Mutating a minibinder against a Methylobacterium PIN domain protein

The target is a predicted nucleic acid-binding protein from Methylobacterium that contains a PIN domain.

Target sequence: MLDSVADFSDRSQLPLLLDTNVYILDASGKLPESVATFVDRSRLFHCTICLSEIATGIANAASARGWSAIRNHYAAVFAAIPANRLLVPDAEVWVDAGLIAGTLARVQDFQRAQLKECLNDALIFLTAARAGIPVLTADRGDYDLIHQLAPEGRFISFDL

Starting binder: MSEEEKEEEIEELFEELKIEHAPVVIGVLRFMALLTDDPEIKKQYKKFISELEEIRKSGDEERAKRFFKRLKDFRKSRGHLSGLLP

The predicted pose of the binder on its target:
Amino acid sequence: MLDSVADFSDRSQLPLLLDTNVYILDASGKLPESVATFVDRSRLFHCTICLSEIATGIANAASARGWSAIRNHYAAVFAAIPANRLLVPDAEVWVDAGLIAGTLARVQDFQRAQLKECLNDALIFLTAARAGIPVLTADRGDYDLIHQLAPEGRFISFDL
Amino acid sequence: MSEEEKEEEIEELFEELKIEHAPVVIGVLRFMALLTDDPEIKKQYKKFISELEEIRKSGDEERAKRFFKRLKDFRKSRGHLSGLLP
């Protein structure tokens, strides 16, 4: 299994699902150049869990704008994504992600916030796995434990 | 809210944009560039990003005002940008 951006340096149009932290790093201009090039060459897929996390951050950082303006803002984001590039966790993925997150929370003694983050990561990872698509992430630690419980999935990591 | 009311609200938002908002607008443009499959639209977003970065460095508020108007006009012709502005 390939586990680094460097392992893909000569390949293009490979399917790739972006973890939430990649969107954030790219938007702030902090994505390493080699990673940005890899992303530009890839065929991108977008998980609704990542979009939900981005939307949460937008709404939490909002100024005096009201709910209607925030909702209209977010609806346009979804409208811009081609339907065949949007991936949604199905019922089986939801149950399996819950079992993974609950197991890791018990073994790792997670606090509530860590459990929620782990559940989201498991949802992203399993959704990508069902599509046969690797997850690109800046945080290898988030997916190493999930991968041990779901070895059929793949992720690619990079260092900042 | 009707489609006409949504459009009016968005146009008012563009009229209020200033050079101090450039970092947020750049982030939105980068995000939209990731979401599109159309290489010509992606190229156009990258051109907007580069131009706005140059404008930010210059501090030229009048140039920024003209840029935001062009960005508003681009949005109307393509229908995609409005949902991510601050």
């Amino acid at each position: 299994m390939l586990d680094s951006v460097a392992d893909f340096s000569d390949r293009s149009q490979l399917p790739l699902l972006l973890d939430t932290n990649v969107y954030i790093l790219d938007a702030s201009g902090k994505l390493p150049e080699s990673v940005a090039t890899f992303v530009d060459r890839s065929r991108l897929f977008h998980c609704t869990i990542c979009l939900s996390e981005i939307a949460t951050g937008i709404a939490n950082a909002a100024s005096a704008r009201g709910w209607s303006a925030i909702r209209n803002h977010y609806a346009a984001v979804f409208a811009a994504i081609p339907a065949n590039r949007l991936l949604v966790p199905d019922a089986e993925v939801w149950v399996d992600a819950g079992l993974i997150a609950g197991t890791l929370a018990r073994v790792q003694d997670f606090q509530r916030a860590q459990l929620k983050e782990c559940l989201n990561d498991a949802l992203i990872f399993l959704t990508a796995a069902r599509a046969g698509i690797p997850v690109l992430t800046a945080d290898r630690g988030d997916y190493d434990l999930i991968h041990q419980l779901a070895p059929e999935g793949r992720f690619i990591s990079f260092d900042l | 809210m009707s489609e006409e009311e949504k459009e009016e609200e968005i146009e008012e938002l563009f009229e209020e944009l200033k050079i101090e908002h450039a970092p947020v607008v750049i982030g939105v443009l980068r995000f939209m560039a990731l979401l599109t499959d159309d290489p010509e639209i992606k190229k156009q977003y990258k051109k907007f990003i580069s131009e706005l970065e140059e404008i930010r460095k210059s501090g030229d508020e009048e140039r920024a005002k003209r840029f935001f108007k062009r960005l508003k006009d681009f949005r109307k012709s393509r229908g995609h940008l409005s949902g991510l502005l601050p």

All structures and binding outcomes below come from computation, and none has been measured.

Design 1. G27A+G83L is predicted to destabilize the complex, so the starting binder remains the incumbent. Binder Gly27, in helix 2, only grazes target Ala27, while Gly83, in the binder's C-terminal loop, makes a backbone hydrogen bond to target His73. The mutant has no reliable pose. Glycine allows close approach and unusual backbone angles, and either site may need that, but the pair cannot tell us which.

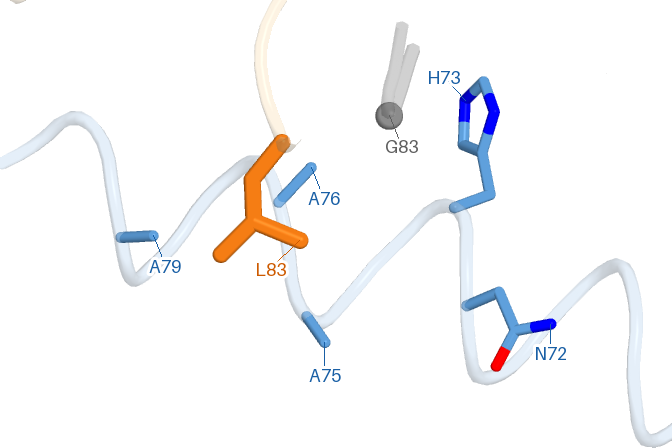
G83L laid onto the earlier design's pose near target Asn72, His73 and Ala76, with the old side chain gray, the new one orange and target residues blue. These views use one predicted model apiece and draw its polar contacts as dashes; some don't hold up in repeat predictions, and the text doesn't count them.

Design 2. R30Q makes predicted binding much weaker. In the incumbent, Arg30 of binder helix 2 packs against target Ala27 and hydrogen-bonds to its backbone. With glutamine, the model cannot place the binder confidently. Ala27 lies near the end of a target helix, where exposed carbonyls suit a positive hydrogen-bond donor, so the shorter, neutral glutamine is plausibly a poor substitute.

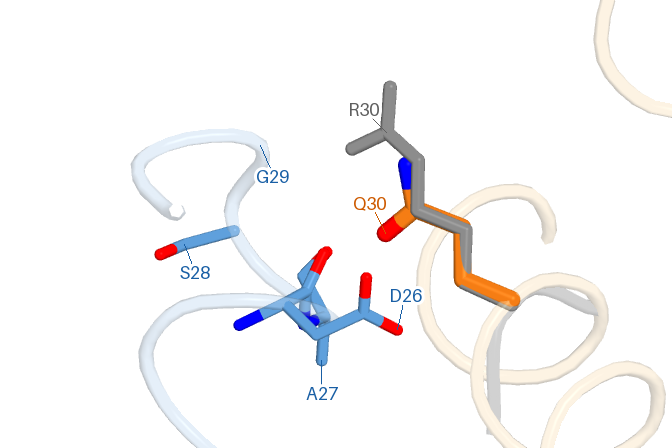
R30Q laid onto the earlier design's pose, beside target Asp26, Ala27 and Ser28.

Design 3. L13Y+L34V is far inferior by the score. Binder Leu13, in helix 1, makes only glancing contact with target Arg65, whereas Leu34, in helix 2, rests against target Leu18, Tyr23 and Asp26. No dependable pose emerges for the mutant. Valine is shorter than leucine and may fail to fill this largely hydrophobic site, although the bulky tyrosine at 13 could also be responsible.

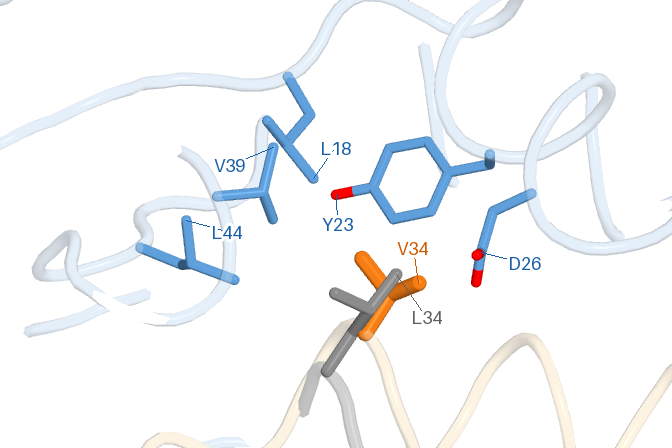
L34V with target Leu18, Tyr23 and Asp26.

Design 4. D37Y is predicted to destabilize the complex severely. Binder Asp37, in the loop after helix 2, lies against target Pro82 and forms a salt bridge with target Arg85. Tyrosine removes the negative charge and puts a large ring in a short loop, and the mutant's placement becomes uncertain. Both the lost salt bridge and the added bulk are reasonable explanations.

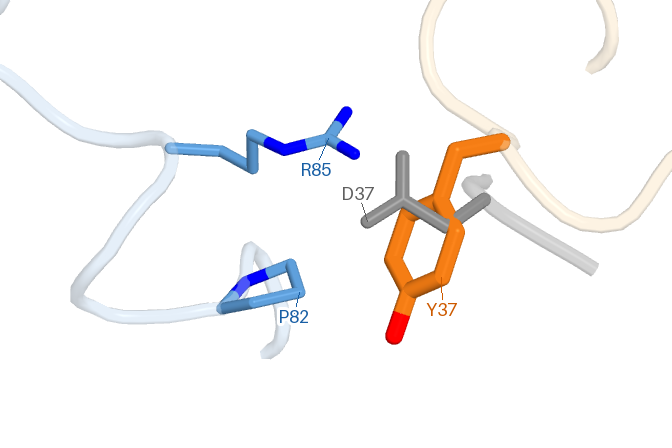
D37Y next to target Pro82 and Arg85.

Design 5. With R30K, predicted binding is weaker, though the drop is smaller than with glutamine. Lysine keeps the positive charge of binder Arg30, yet yields no trustworthy pose in which to look for the hydrogen bond to target Ala27. Charge therefore seems to be only part of the requirement. The reach of arginine and its flat, hydrogen-bonding guanidinium group probably matter too.

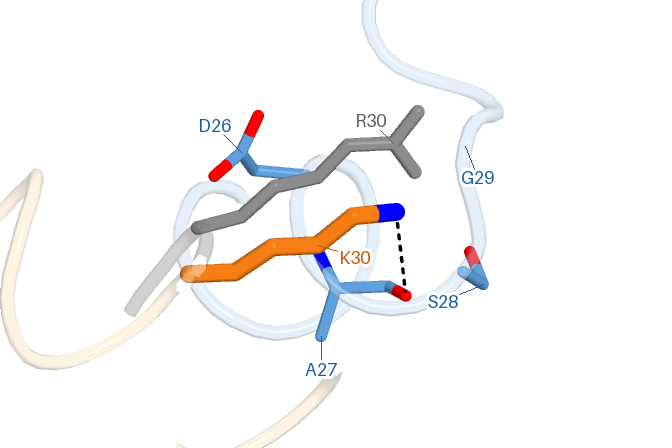
R30K near target Asp26, Ala27 and Ser28.

Design 6. F31L is predicted to stabilize the complex and becomes the incumbent. Phe31, in binder helix 2, packs against target Tyr23, Ile54 and Val77. Of these, leucine keeps only Val77, and binder Leu34 also loses its contact with target Asp26. Leucine preserves the hydrophobic character this patch presumably needs, but the contacts, which only diminish, do not explain the gain.

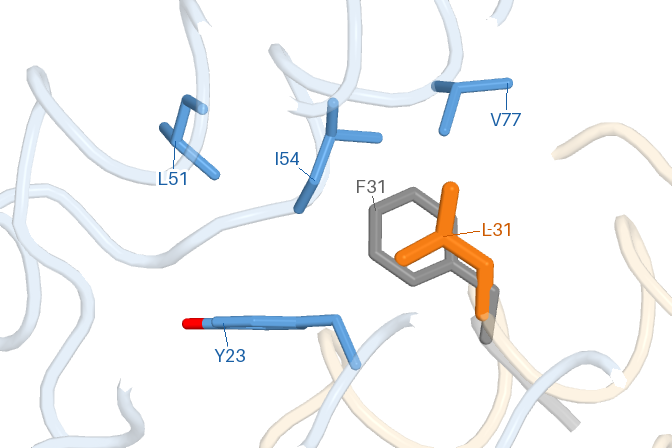
F31L among target Tyr23, Ile54 and Val77.

Design 7. L13E+L81K is inferior to the incumbent by the score. Binder Leu13 packs on target Arg65, while the glutamate lies against Ser68 instead. Position 81, in binder helix 4, has no lasting target contact as either residue. The pose shifts: binder Val24, Val28 and Arg30 gain contacts with target Ile70, Tyr74 and Asp26, respectively, and binder Asp37 leaves target Pro82. Replacing leucines with charged residues may disturb the interface or the binder's own packing, and the new contacts evidently do not compensate.

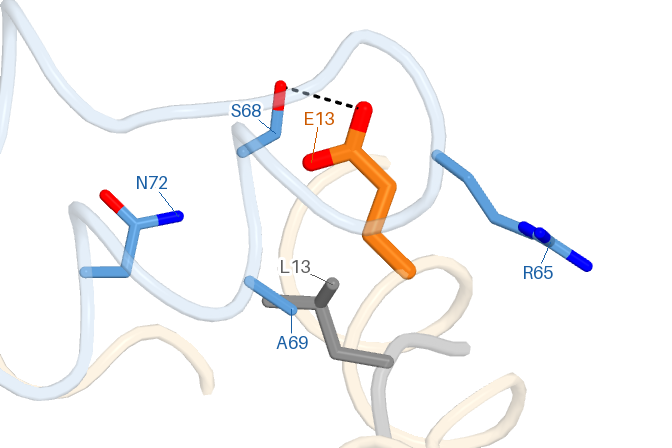
L13E beside target Arg65, Ser68 and Ala69.

Design 8. R30Q+D37Q leaves predicted binding far weaker, with no credible pose. The incumbent uses binder Arg30 to hydrogen-bond to the backbone of target Ala27 and binder Asp37 to pair with target Arg85, and both become neutral amides. R30Q alone was very damaging in design 2, so this result says little about glutamine at 37.

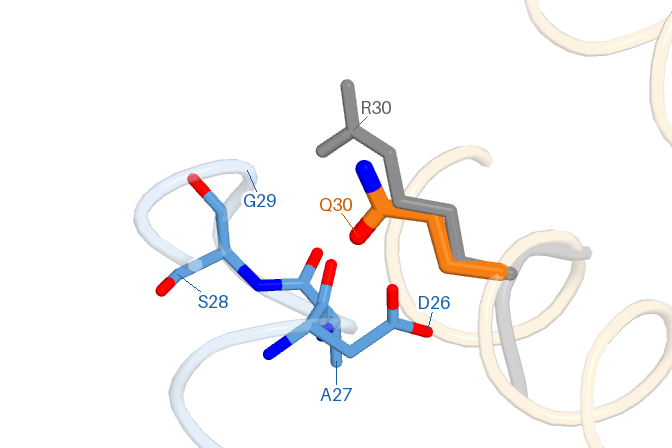
R30Q laid onto the earlier design's pose, with target Asp26, Ala27 and Ser28.

Design 9. V28M is superior by the score and joins F31L in the new incumbent. Val28, in binder helix 2, scarcely reaches target His73, whereas methionine packs against both His73 and Tyr74. Binder Ile10 and Met32 also gain contact with His73. Binder Leu31 trades target Val77 for Tyr23, while binder Leu34 and Leu35 lose target Leu44 and Val77, respectively. The likely benefit is that a long, flexible, sulfur-containing side chain can settle against aromatic rings that valine is too short to cover.

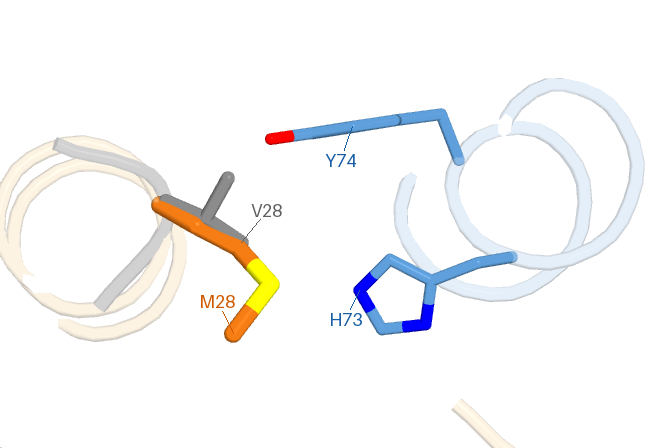
V28M against target His73 and Tyr74.

Design 10. For E9Q+K46N, the prediction is a strongly destabilized complex. Glu9, in binder helix 1, hydrogen-bonds to target Ser68 and packs on Ala69. Lys46, in binder helix 3, forms a salt bridge with target Asp40. The mutant cannot be positioned with confidence. Glutamine is a weaker hydrogen-bond acceptor than glutamate, and asparagine lacks lysine's length and charge, so either mutation or both could account for the loss.

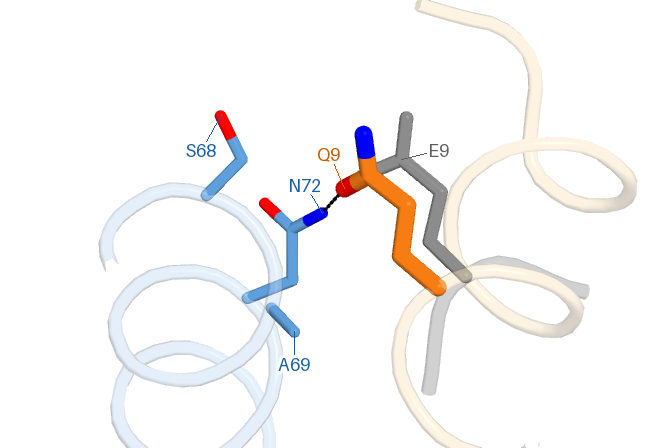
E9Q near target Ser68, Ala69 and Asn72.

Design 11. L13I weakens predicted binding. In the current incumbent, binder Leu13 sits against target Ala69, but isoleucine contacts Arg65 instead. Other packing disappears too: binder Lys6 from target Asn72, Met32 from His73, and Leu35 from Phe78. Since the two residues are isomers, shape is the likely cause. Isoleucine branches closer to the backbone, which may alter how helix 1 sits and loosen contacts further along.

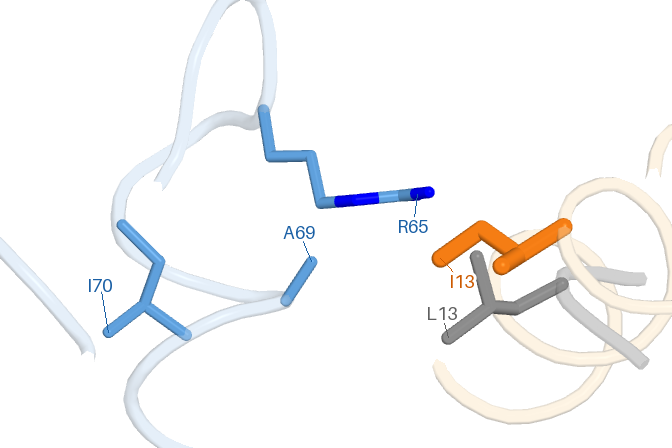
L13I with target Arg65, Ala69 and Ile70.

Design 12. L35T+D37E falls far below the incumbent by the score. Leu35, in binder helix 2, packs against target His46, Phe78 and Ile81, and threonine retains only Ile81. Glutamate at 37 keeps the contacts of aspartate, including the salt bridge to target Arg85. Binder Leu31 and Leu34 pick up target Phe78 and Leu44, but binder Arg30 loses its hydrogen bond to target Ala27, Met32 leaves Val77, and Leu34 leaves Asp26. The contacts point toward the small, polar threonine underfilling a hydrophobic site, though neither mutation is tested alone.

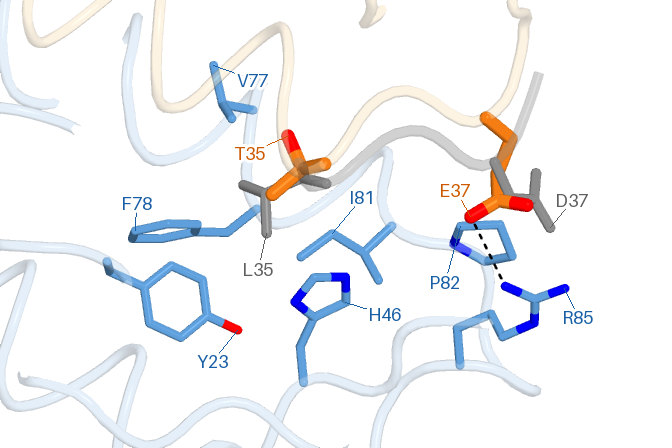
L35T+D37E with target His46, Phe78, Ile81, Pro82 and Arg85.

Design 13. F67V+L84K gives stronger predicted binding, and both mutations pass into the incumbent. Binder position 67 is in helix 4 and position 84 is in the C-terminal loop. Neither touches the target consistently before or after, so the contacts offer no explanation. An indirect effect on the binder's fold or tail is possible, and the credit cannot be divided between the two.

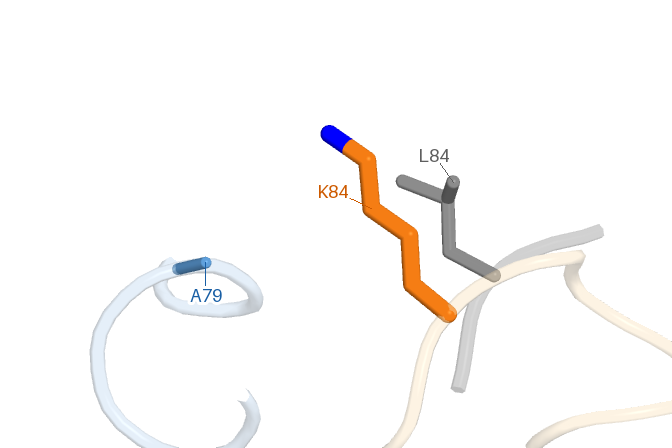
L84K with target Ala79.

Design 14. L31F+S50A leaves predicted binding essentially unchanged, and the incumbent stays. Binder Leu31 now packs against target Tyr23 and Ile54, and phenylalanine adds Tyr74 and Phe78. Position 50, in binder helix 3, has no steady contact either way. Binder Glu9 gains target Ala69 and Leu34 gains Leu44, while Leu35 loses Phe78, so the ring may partly be taking over a neighbor's packing. Leucine's advantage in design 6 may depend on the surrounding sequence, or be offset here by S50A.

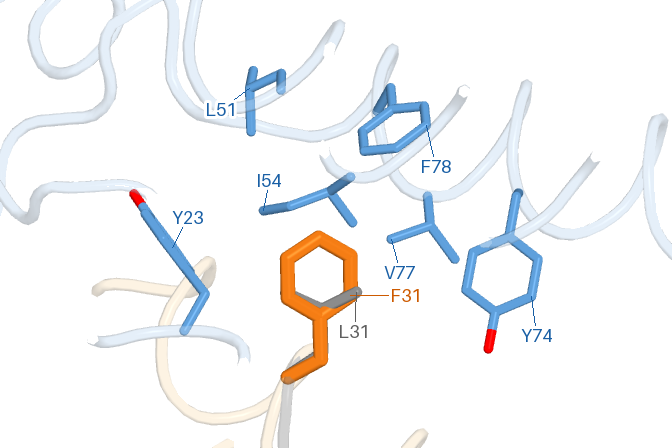
L31F among target Tyr23, Ile54, Tyr74 and Phe78.

Design 15. K46R is about level with the incumbent by the score and is not carried forward. Arginine at this position in binder helix 3 forms the same salt bridge to target Asp40 as lysine does. A long, positively charged side chain appears to be enough here, in contrast to position 30, where the two residues are not interchangeable.

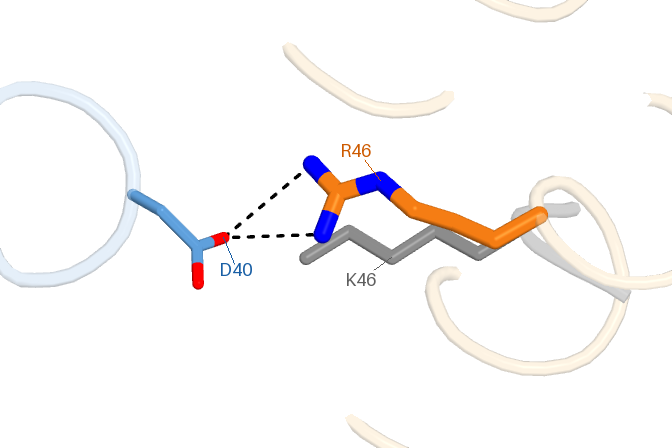
K46R with target Asp40.

The best binder is design 13, which carries V28M+F31L+F67V+L84K. It has a confidently modelled interface, and its predicted binding is much stronger than that of the starting binder.

Final binder: MSEEEKEEEIEELFEELKIEHAPVVIGMLRLMALLTDDPEIKKQYKKFISELEEIRKSGDEERAKRVFKRLKDFRKSRGHLSGKLP

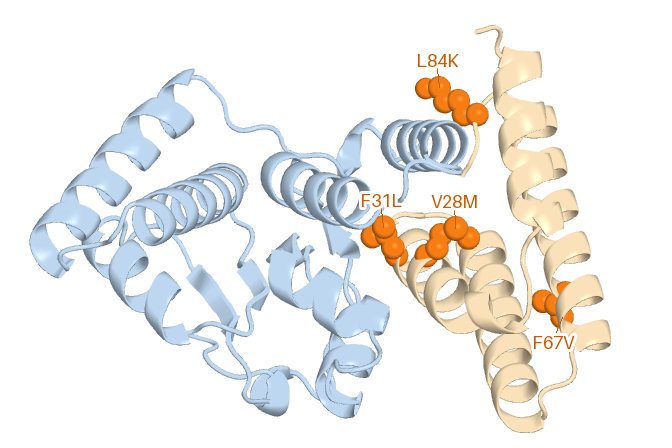
The whole final complex, with the target pale blue, the binder pale orange and the side chains that differ from the start as orange spheres.

The predictions favor a binder that lays hydrophobic side chains from helix 2 across this target. Methionine suits binder position 28, covering target His73 and Tyr74, with binder Met32 alongside on His73 and Val77. Position 31 takes leucine against target Tyr23 and Ile54, although phenylalanine can be accommodated. Leucine is also favored at 34, facing target Leu18 and Tyr23, and at 35, facing His46, Phe78 and Ile81. In helix 1, position 13 prefers leucine to isoleucine beside target Ala69.

Around this core, the predictions favor keeping the polar contacts: arginine specifically at binder position 30 for the backbone of target Ala27, aspartate at 37 for Arg85, lysine or arginine at 46 for Asp40, and glutamate at 9 for Ser68. They argue against neutralizing these charges, shortening Leu34 or Leu35, or replacing both Gly27 and Gly83 of the binder. The warnings for positions 30 and 37 rest on single mutations, while the others come from pairs and are less certain.